# Antibody Fv variants against MazG

The target is MazG, a bacterial nucleoside triphosphate pyrophosphohydrolase. The site spans a largely helical surface and the loop at the N-terminus.

Target sequence: MWDREQTHESLIRYLEEETGEFIQAVKSRDTENMKEELGDILLQVMFHSQIAKKNGKFTIDDVIDTLVSKLKRRHPHVFAGKKVDSVKEILNNWKEIKKLERRS

Starting Fv: VH: EVTLKESGPALVKPTQTLTLTCTFSGFSLSISQMSFGWIRQPPGKALEWLANIWGDDEEVYNPSLKNRLTISKDTSKNQVVLTMTNMDPVDTATYYCARVKSHGLVVWGQGTMVTVSS VL: DIQMTQSPSSLSASVGDRVTITCLASEDVDGGLAWYQQKPGKAPKLLIYAGFILKSGVPSRFSGSGSGTDYTLTISSLQPEDFATYYCQQSFGLRFTFGGGTKVEIK

The two are predicted to dock like this:
């Protein structure tokens, strides 16, 4: 078989590398590089979700929904009655959670 | 910050084997988990990808050149090595090494010009 | 292999112009598309990855758009330092391929 595409297995090496680079940025106190490396880790989440989508397993939206469901179980008073349909909405709700935690 | 520098002969005779070395510096991580690639550019022409070696040591080659290319890592010297057999004048080009990430070729060396002639 | 067709092959423009360069892939390369800038005698530099994300330090006048097979690089207001050759490249496959390049020249 001729593999023309990345697989979950072929992408593991990137996730390991980006995680290592983030750790190194933390150790060197390089805040700008820390931000870039976290973005590179998020890119790996995106690529793995794309592979899963092509294989009929799940999508990035399913990954996000799984996270949202976990947060709703842990913080029901923040999310009661709200719908969360996008990454932008997750980020907005995360700000509300942080705000409430600071006041608590 | 990673920097990369290619080294090797500027002139090679037809049929000889070319060996190019890419040395990187300014980085504290071991190269054993890093991915690298080689790209060439004939004078006045487009970029042509040659080979990658991945963090898990998988090697992938341009299929039109597969039987002529070997890529390897020497972690003890912080080097990546490209070997290309049976050189021909059409292989005259600037050869670049680059650091590979999932999103592309993120750091490039300055390149080294290799001329193949009698 | 995935073929990358880049257009135009060259263009002439003035400082301040809006410039667009198109890259078409023979297959869906969703998320694995990069753009490079190369000045004469220099190595290429990564500008944009994942189709739309600017590399750190790249001016905001550069933007990428598109998905699937169709991608566009835009320079919103061309500056003197932007006269260069631009390449698209796919890394979605294990084997990388470049477009043929677009030379942006001063008019």
């Amino acid at each position: 078989m001729w593999d023309r595409e990345q697989t979950h297995e072929s992408l593991i090496r990137y996730l390991e590398e980006e995680t290592g680079e983030f750790i190194q940025a933390v150790k060197s106190r390089d805040t700008e590089n820390m931000k870039e490396e976290l973005g590179d880790i998020l890119l790996q989440v995106m690529f793995h979700s794309q592979i899963a989508k092509k294989n009929g397993k799940f999508t990035i939206d399913d990954v996000i929904d799984t996270l949202v469901s976990k947060l709703k179980r842990r913080h029901p008073h923040v999310f009661a009655g709200k719908k969360v349909d996008s990454v932008k909405e997750i980020l907005n709700n995360w700000k509300e959670i942080k705000k409430l935690e600071r006041r608590s | 910050e990673v920097t990369l520098k290619e080294s090797g002969p500027a002139l090679v005779k037809p049929t000889q084997t070319l060996t190019l070395t890419c040395t990187f510096s300014g980085f504290s991580l071991s190269i054993s988990q890093m991915s690298f690639g080689w790209i060439r550019q004939p004078p006045g022409k487009a970029l042509e990808w040659l080979a990658n070696i991945w963090g898990d040591d998988e090697e992938v080659y341009n299929p039109s050149l597969k039987n002529r290319l070997t890529i390897s890592k020497d972690t003890s010297k912080n080097q990546v090595v490209l070997t290309m057999t049976n050189m021909d004048p059409v292989d005259t080009a600037t050869y670049y090494c680059a650091r590979v990430k999932s999103h592309g070729l993120v750091v490039w060396g300055q390149g080294t010009m290799v001329t193949v002639s009698s | 292999d995935i073929q990358m067709t880049q257009s135009p092959s060259s263009l002439s423009a003035s400082v301040g112009d809006r410039v667009t360069i198109t890259c078409l892939a023979s297959e869906d390369v969703d998320g694995g598309l990069a753009w490079y800038q190369q000045k004469p005698g220099k190595a290429p530099k990564l500008l944009i990855y994942a189709g739309f994300i600017l590399k750190s330090g790249v001016p905001s006048r550069f933007s990428g758009s598109g998905s699937g097979t169709d991608y566009t690089l835009t320079i919103s207001s061309l500056q003197p330092e932007d006269f260069a050759t631009y390449y698209c490249q796919q890394s979605f496959g294990l084997r990388f391929t470049f477009g043929g390049g677009t030379k942006v020249e001063i008019k």

All structures and outcomes here come from computational prediction, and none is measured in the lab. Binder residues carry H: or L: for the heavy or light chain, target residues have no prefix, and numbering runs sequentially along each chain.

In the starting model, CDR-H3 offers H:R99 and H:K101 to the acidic E17, E18, E21 and D40. CDR-H2 meets R13 and Y14, while CDR-L3 forms backbone hydrogen bonds with R4 and Q6.

## CDR-L1 beside Q50 and K54

The first design carries L:D30L and is a better predicted binder than the start. The aspartate only grazes Q50, whereas leucine rests against both Q50 and K54. A nonpolar side chain probably suits the aliphatic stretches of these polar residues. Contacts also shift elsewhere, with CDR-H1 reaching E17 and Q24 and L:F92 leaving K54, so the gain may not be wholly local. This design becomes the current lead.

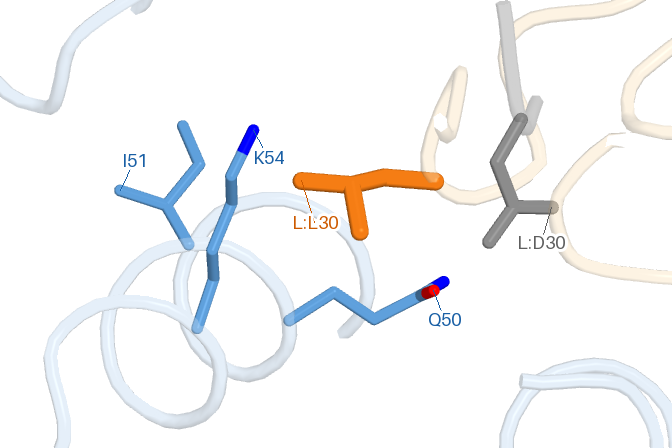
L:D30L with target Q50, I51 and K54, showing the old side chain in gray, the new one in orange and target residues in blue. Each close-up shows one of several predicted models, with close polar atoms joined by dashes; the text counts only contacts that most of the models share.

## Around Y14 and the N-terminal loop

With H:S102I and L:E27K together, predicted binding is reduced. In CDR-H3, H:S102 lies against Y14 and F47 and hydrogen-bonds to Q44. Isoleucine keeps the aromatic contacts and adds L43, but cannot make that bond. In CDR-L1, lysine turns a like-charge approach to E5 into a salt bridge, while CDR-H1 loses contacts. Leaving Q44 without its partner may outweigh the better charge pairing, although the edits are not separated. Neither is kept.

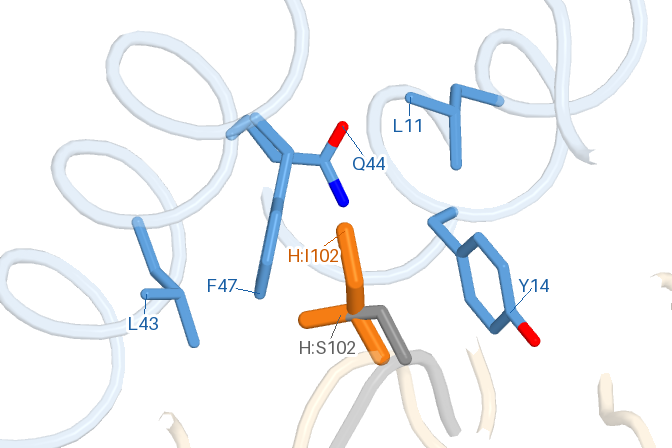
H:S102I among target L11, Y14, L43, Q44 and F47.

A design combining H:W54F and L:G93Q outperforms the current lead in silico. In CDR-H2, phenylalanine retains the tryptophan's contact with R13 and Y14 but gives up its hydrogen bond to Y14. In CDR-L3, glutamine only brushes the N-terminal loop, as glycine does. H:H103 gains contact with F47. These changes do not clearly explain the result, and neither edit can take the credit alone. Both are carried forward.

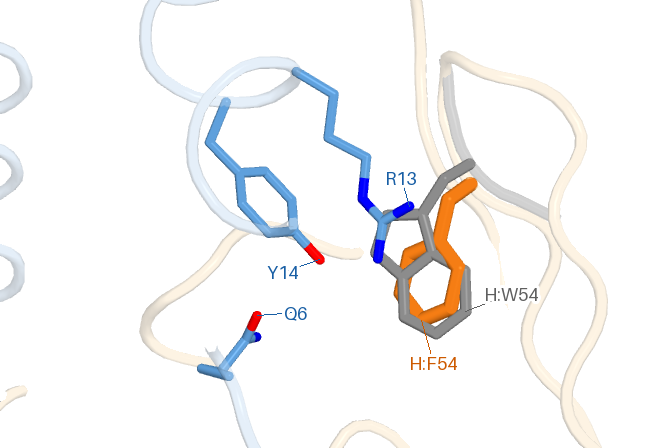
H:W54F beside target Q6, R13 and Y14.

Pairing H:S102P with the reversion L:Q93G gives a poorer predicted binder. Proline stays against Y14 and F47 without bonding to Q44, glycine makes only marginal contact with Q6, and CDR-H1 again loses contacts. Both replacements of H:S102 remove its hydroxyl, which suggests that the Q44 bond matters, but each comes with a second edit. The current lead stands.

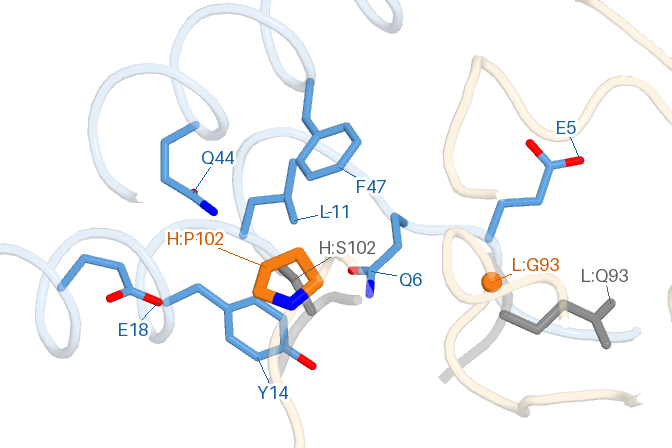
H:S102P and L:Q93G with target E5, Q6, L11, Y14, E18, Q44 and F47.

## The acidic patch and the surface around F47

The design with H:R99A and L:A50L is predicted to bind far more weakly. Alanine loses the arginine's salt bridges to E17 and E21 and has no stable contact of its own, while H:K101 trades D40 for E17. In CDR-L2, leucine settles against L43, which the alanine only skims. Stripping a polar partner from the acidic patch is a plausible cause, though the leucine may contribute. Both edits are dropped.

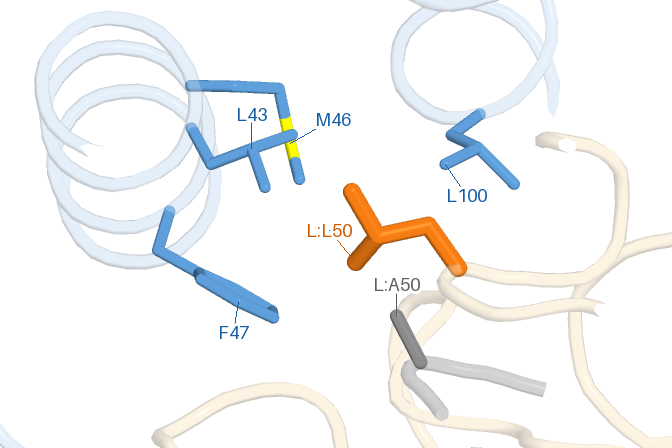
L:A50L near target L43, M46, F47 and L100.

L:G32F, in CDR-L1, improves predicted binding. Glycine has no consistent contact here, but the phenyl ring reaches Q6, L11 and F47. CDR-L3 also gains contacts with Q6 and M1. The ring appears to fill unused space, covering hydrophobic surface where the helices meet the N-terminal loop. This design becomes the current lead.

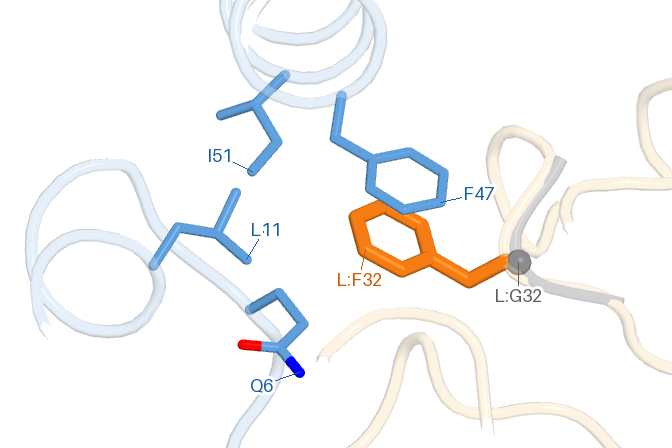
L:G32F with target Q6, L11, F47 and I51.

## CDR-H2 and the light-chain loops

Predicted binding is essentially unchanged by H:D56E with L:L30T. H:D56 lies against R13 and forms a salt bridge with it, whereas the longer glutamate holds no lasting contact despite having the same charge. Threonine keeps Q50 and K54 but loses the leucine's contact with I51. New interactions, including a salt bridge from L:D28 to K54, may compensate. Neither edit is retained.

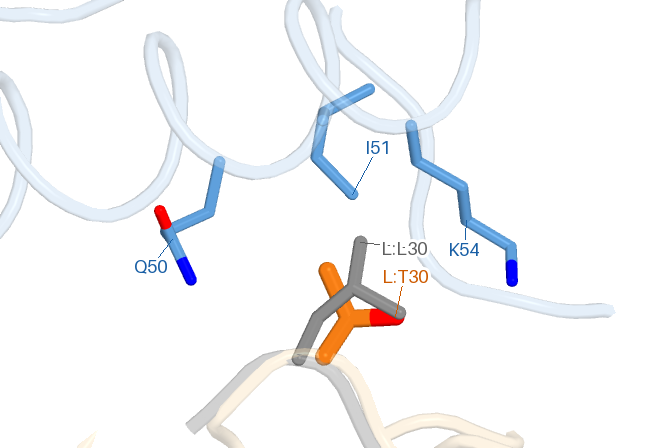
L:L30T beside target Q50, I51 and K54.

L:Q93S ranks about level with the current lead. Glutamine now rests on D3, while the shorter serine only skims R4 and E5. The D3 contact therefore seems to contribute little. Glutamine stays.

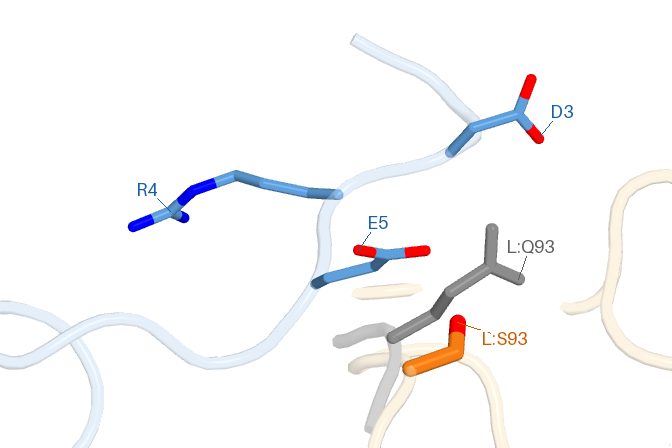
L:Q93S alongside target D3, R4 and E5.

The CDR-L2 edit L:I53T makes no appreciable difference to predicted binding. Isoleucine is at the very edge of contact with L43, and threonine has no regular partner, as expected for a peripheral position. The edit is not carried forward.

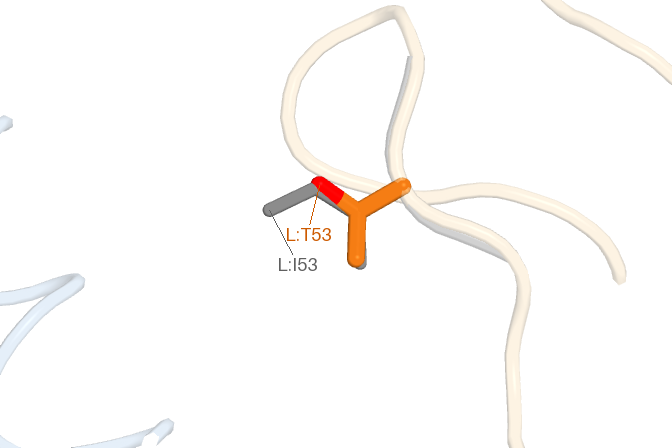
L:I53T, with the old binder laid onto the new pose and no target residue close enough to be drawn.

H:E58D yields a comparable predicted binder. Glutamate forms salt bridges with R4 and R13, but the shorter aspartate reaches only R4. With H:D56 still paired to R13, the lost bridge may be redundant. The current lead keeps glutamate.

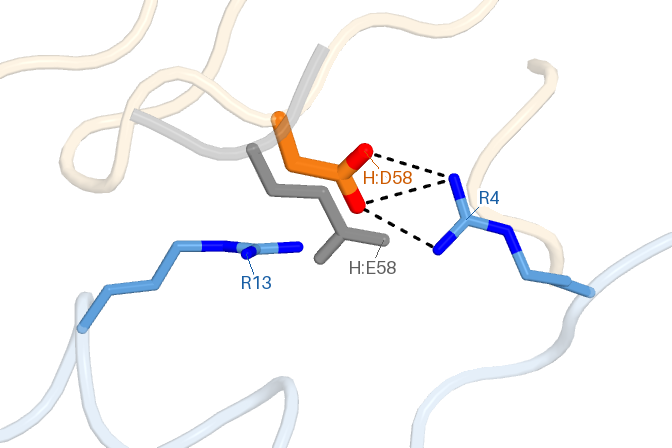
H:E58D with target R4 and R13.

In silico, L:A50Y performs about as well as the current lead. Alanine contacts F47 alone, whereas tyrosine spreads across L43, M46, F47 and Q50 and hydrogen-bonds to Q50. The contacts do not explain why this brings no gain. The position can evidently hold a large residue, so bulk alone is an unlikely reason for the earlier result with H:R99A and L:A50L. Alanine stays.

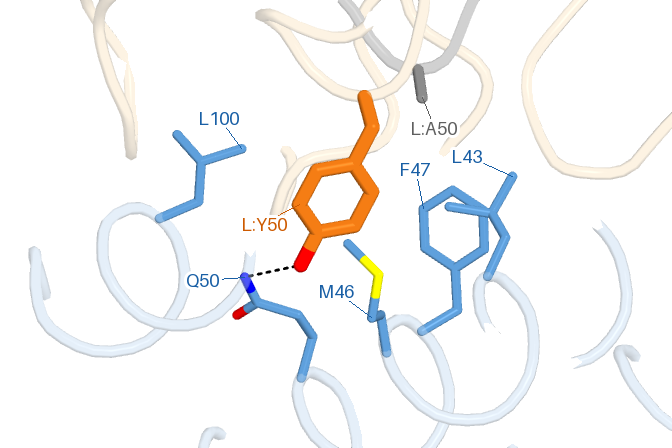
L:A50Y near target L43, M46, F47, Q50 and L100.

L:F32I ranks lower than the current lead. Isoleucine keeps F47 but loses Q6 and L11, and nearby L:L30 and L:F92 let go of I51 and Q6, respectively. Taken with the glycine comparison, this suggests that the position needs the reach and flat shape of a ring as well as hydrophobicity. Phenylalanine is retained.

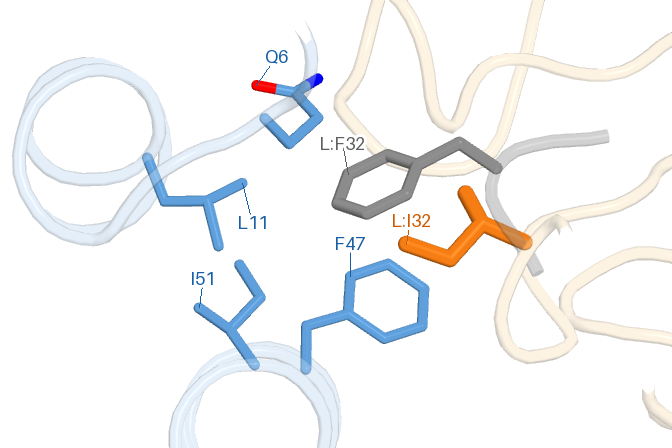
L:F32I with target Q6, L11, F47 and I51.

## The helix bearing E17 and the loop around D3

With H:L29H in CDR-H1, predicted binding holds steady. Leucine lies along E17, G20 and E21. Histidine instead contacts and hydrogen-bonds to Q24, which H:S28 no longer touches. One set of interactions seems to substitute for the other, and the current lead stands.

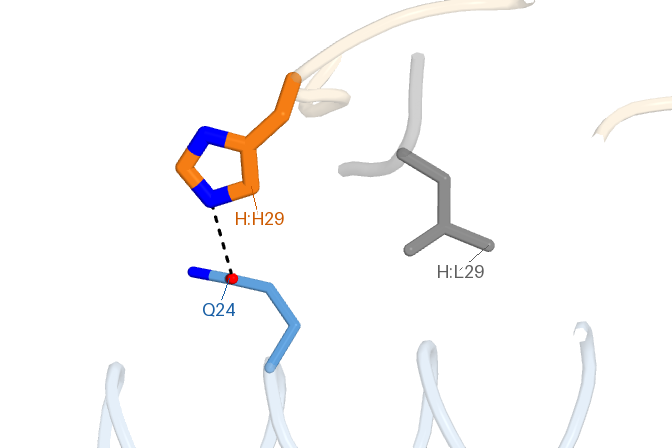
H:L29H beside target Q24, with the old binder laid onto the new pose.

The L:Q93K design ranks about the same as the current lead. Lysine keeps the glutamine's contact with D3 and adds E5, yet forms a salt bridge with neither. Placing a positive charge near acidic residues is apparently not enough here. The edit is not kept.

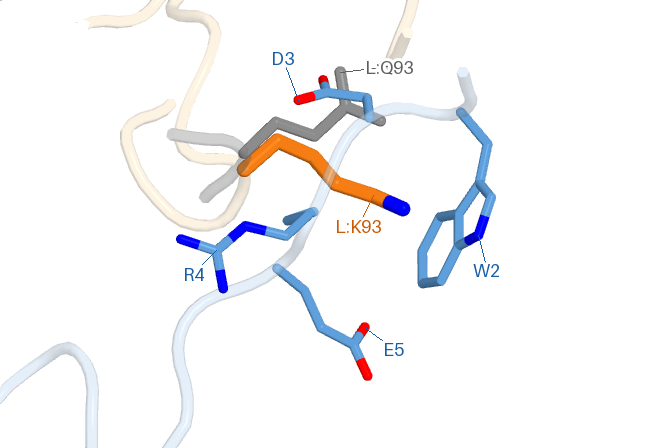
L:Q93K alongside target W2, D3, R4 and E5.

H:R99H leaves predicted binding about where it is. The arginine's salt bridges to E17 and E21 give way to a histidine hydrogen bond with E17, and H:M34 also meets E17. The bridges thus appear dispensable when a polar contact remains. Alanine offers no such contact, which may help explain the large drop in its paired design. Arginine stays.

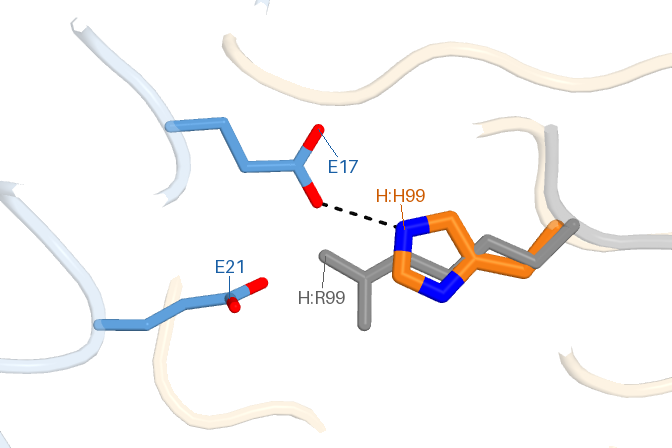
H:R99H facing target E17 and E21.

## The whole interface

The best design overall carries H:W54F, L:D30L, L:G32F and L:G93Q. It ranks far higher than the start, and its modelled interface is moderately confident.

Its sequence: VH: EVTLKESGPALVKPTQTLTLTCTFSGFSLSISQMSFGWIRQPPGKALEWLANIFGDDEEVYNPSLKNRLTISKDTSKNQVVLTMTNMDPVDTATYYCARVKSHGLVVWGQGTMVTVSS VL: DIQMTQSPSSLSASVGDRVTITCLASEDVLGFLAWYQQKPGKAPKLLIYAGFILKSGVPSRFSGSGSGTDYTLTISSLQPEDFATYYCQQSFQLRFTFGGGTKVEIK

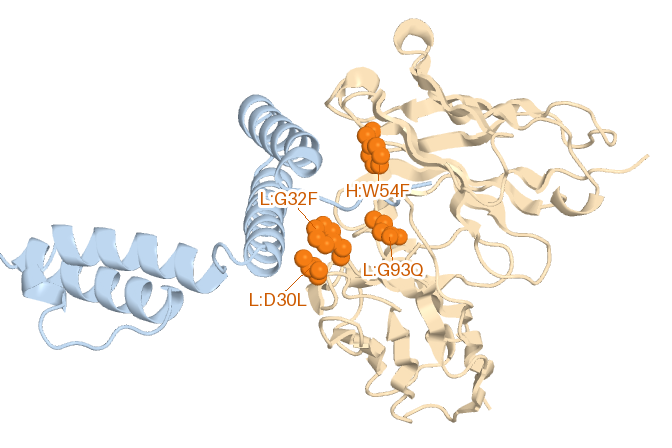
The whole complex, with the target in pale blue, the binder in pale orange and the side chains that differ from the start as orange spheres.

On the light chain, the predictions favor an aromatic ring at L:32, reaching Q6, L11 and F47, and leucine over aspartate at L:30, beside Q50, I51 and K54. Single edits support both preferences. L:F92 and L:L94 hold the N-terminal loop through backbone hydrogen bonds, though neither is varied.

On the heavy chain, the evidence is less direct. The favored arrangement has an aromatic residue at H:54 against R13 and Y14, acidic residues in CDR-H2 for R4 and R13, and a small hydrogen-bonding residue at H:102 for Q44. The acidic patch takes a charged or polar partner at H:99, alongside the unvaried H:K101.

The predictions argue against glycine or isoleucine at L:32 and, from paired edits only, against alanine at H:99 and isoleucine or proline at H:102. Extra contacts from L:A50Y or L:Q93K bring no predicted gain, so where a side chain fits appears to matter more than how much it touches.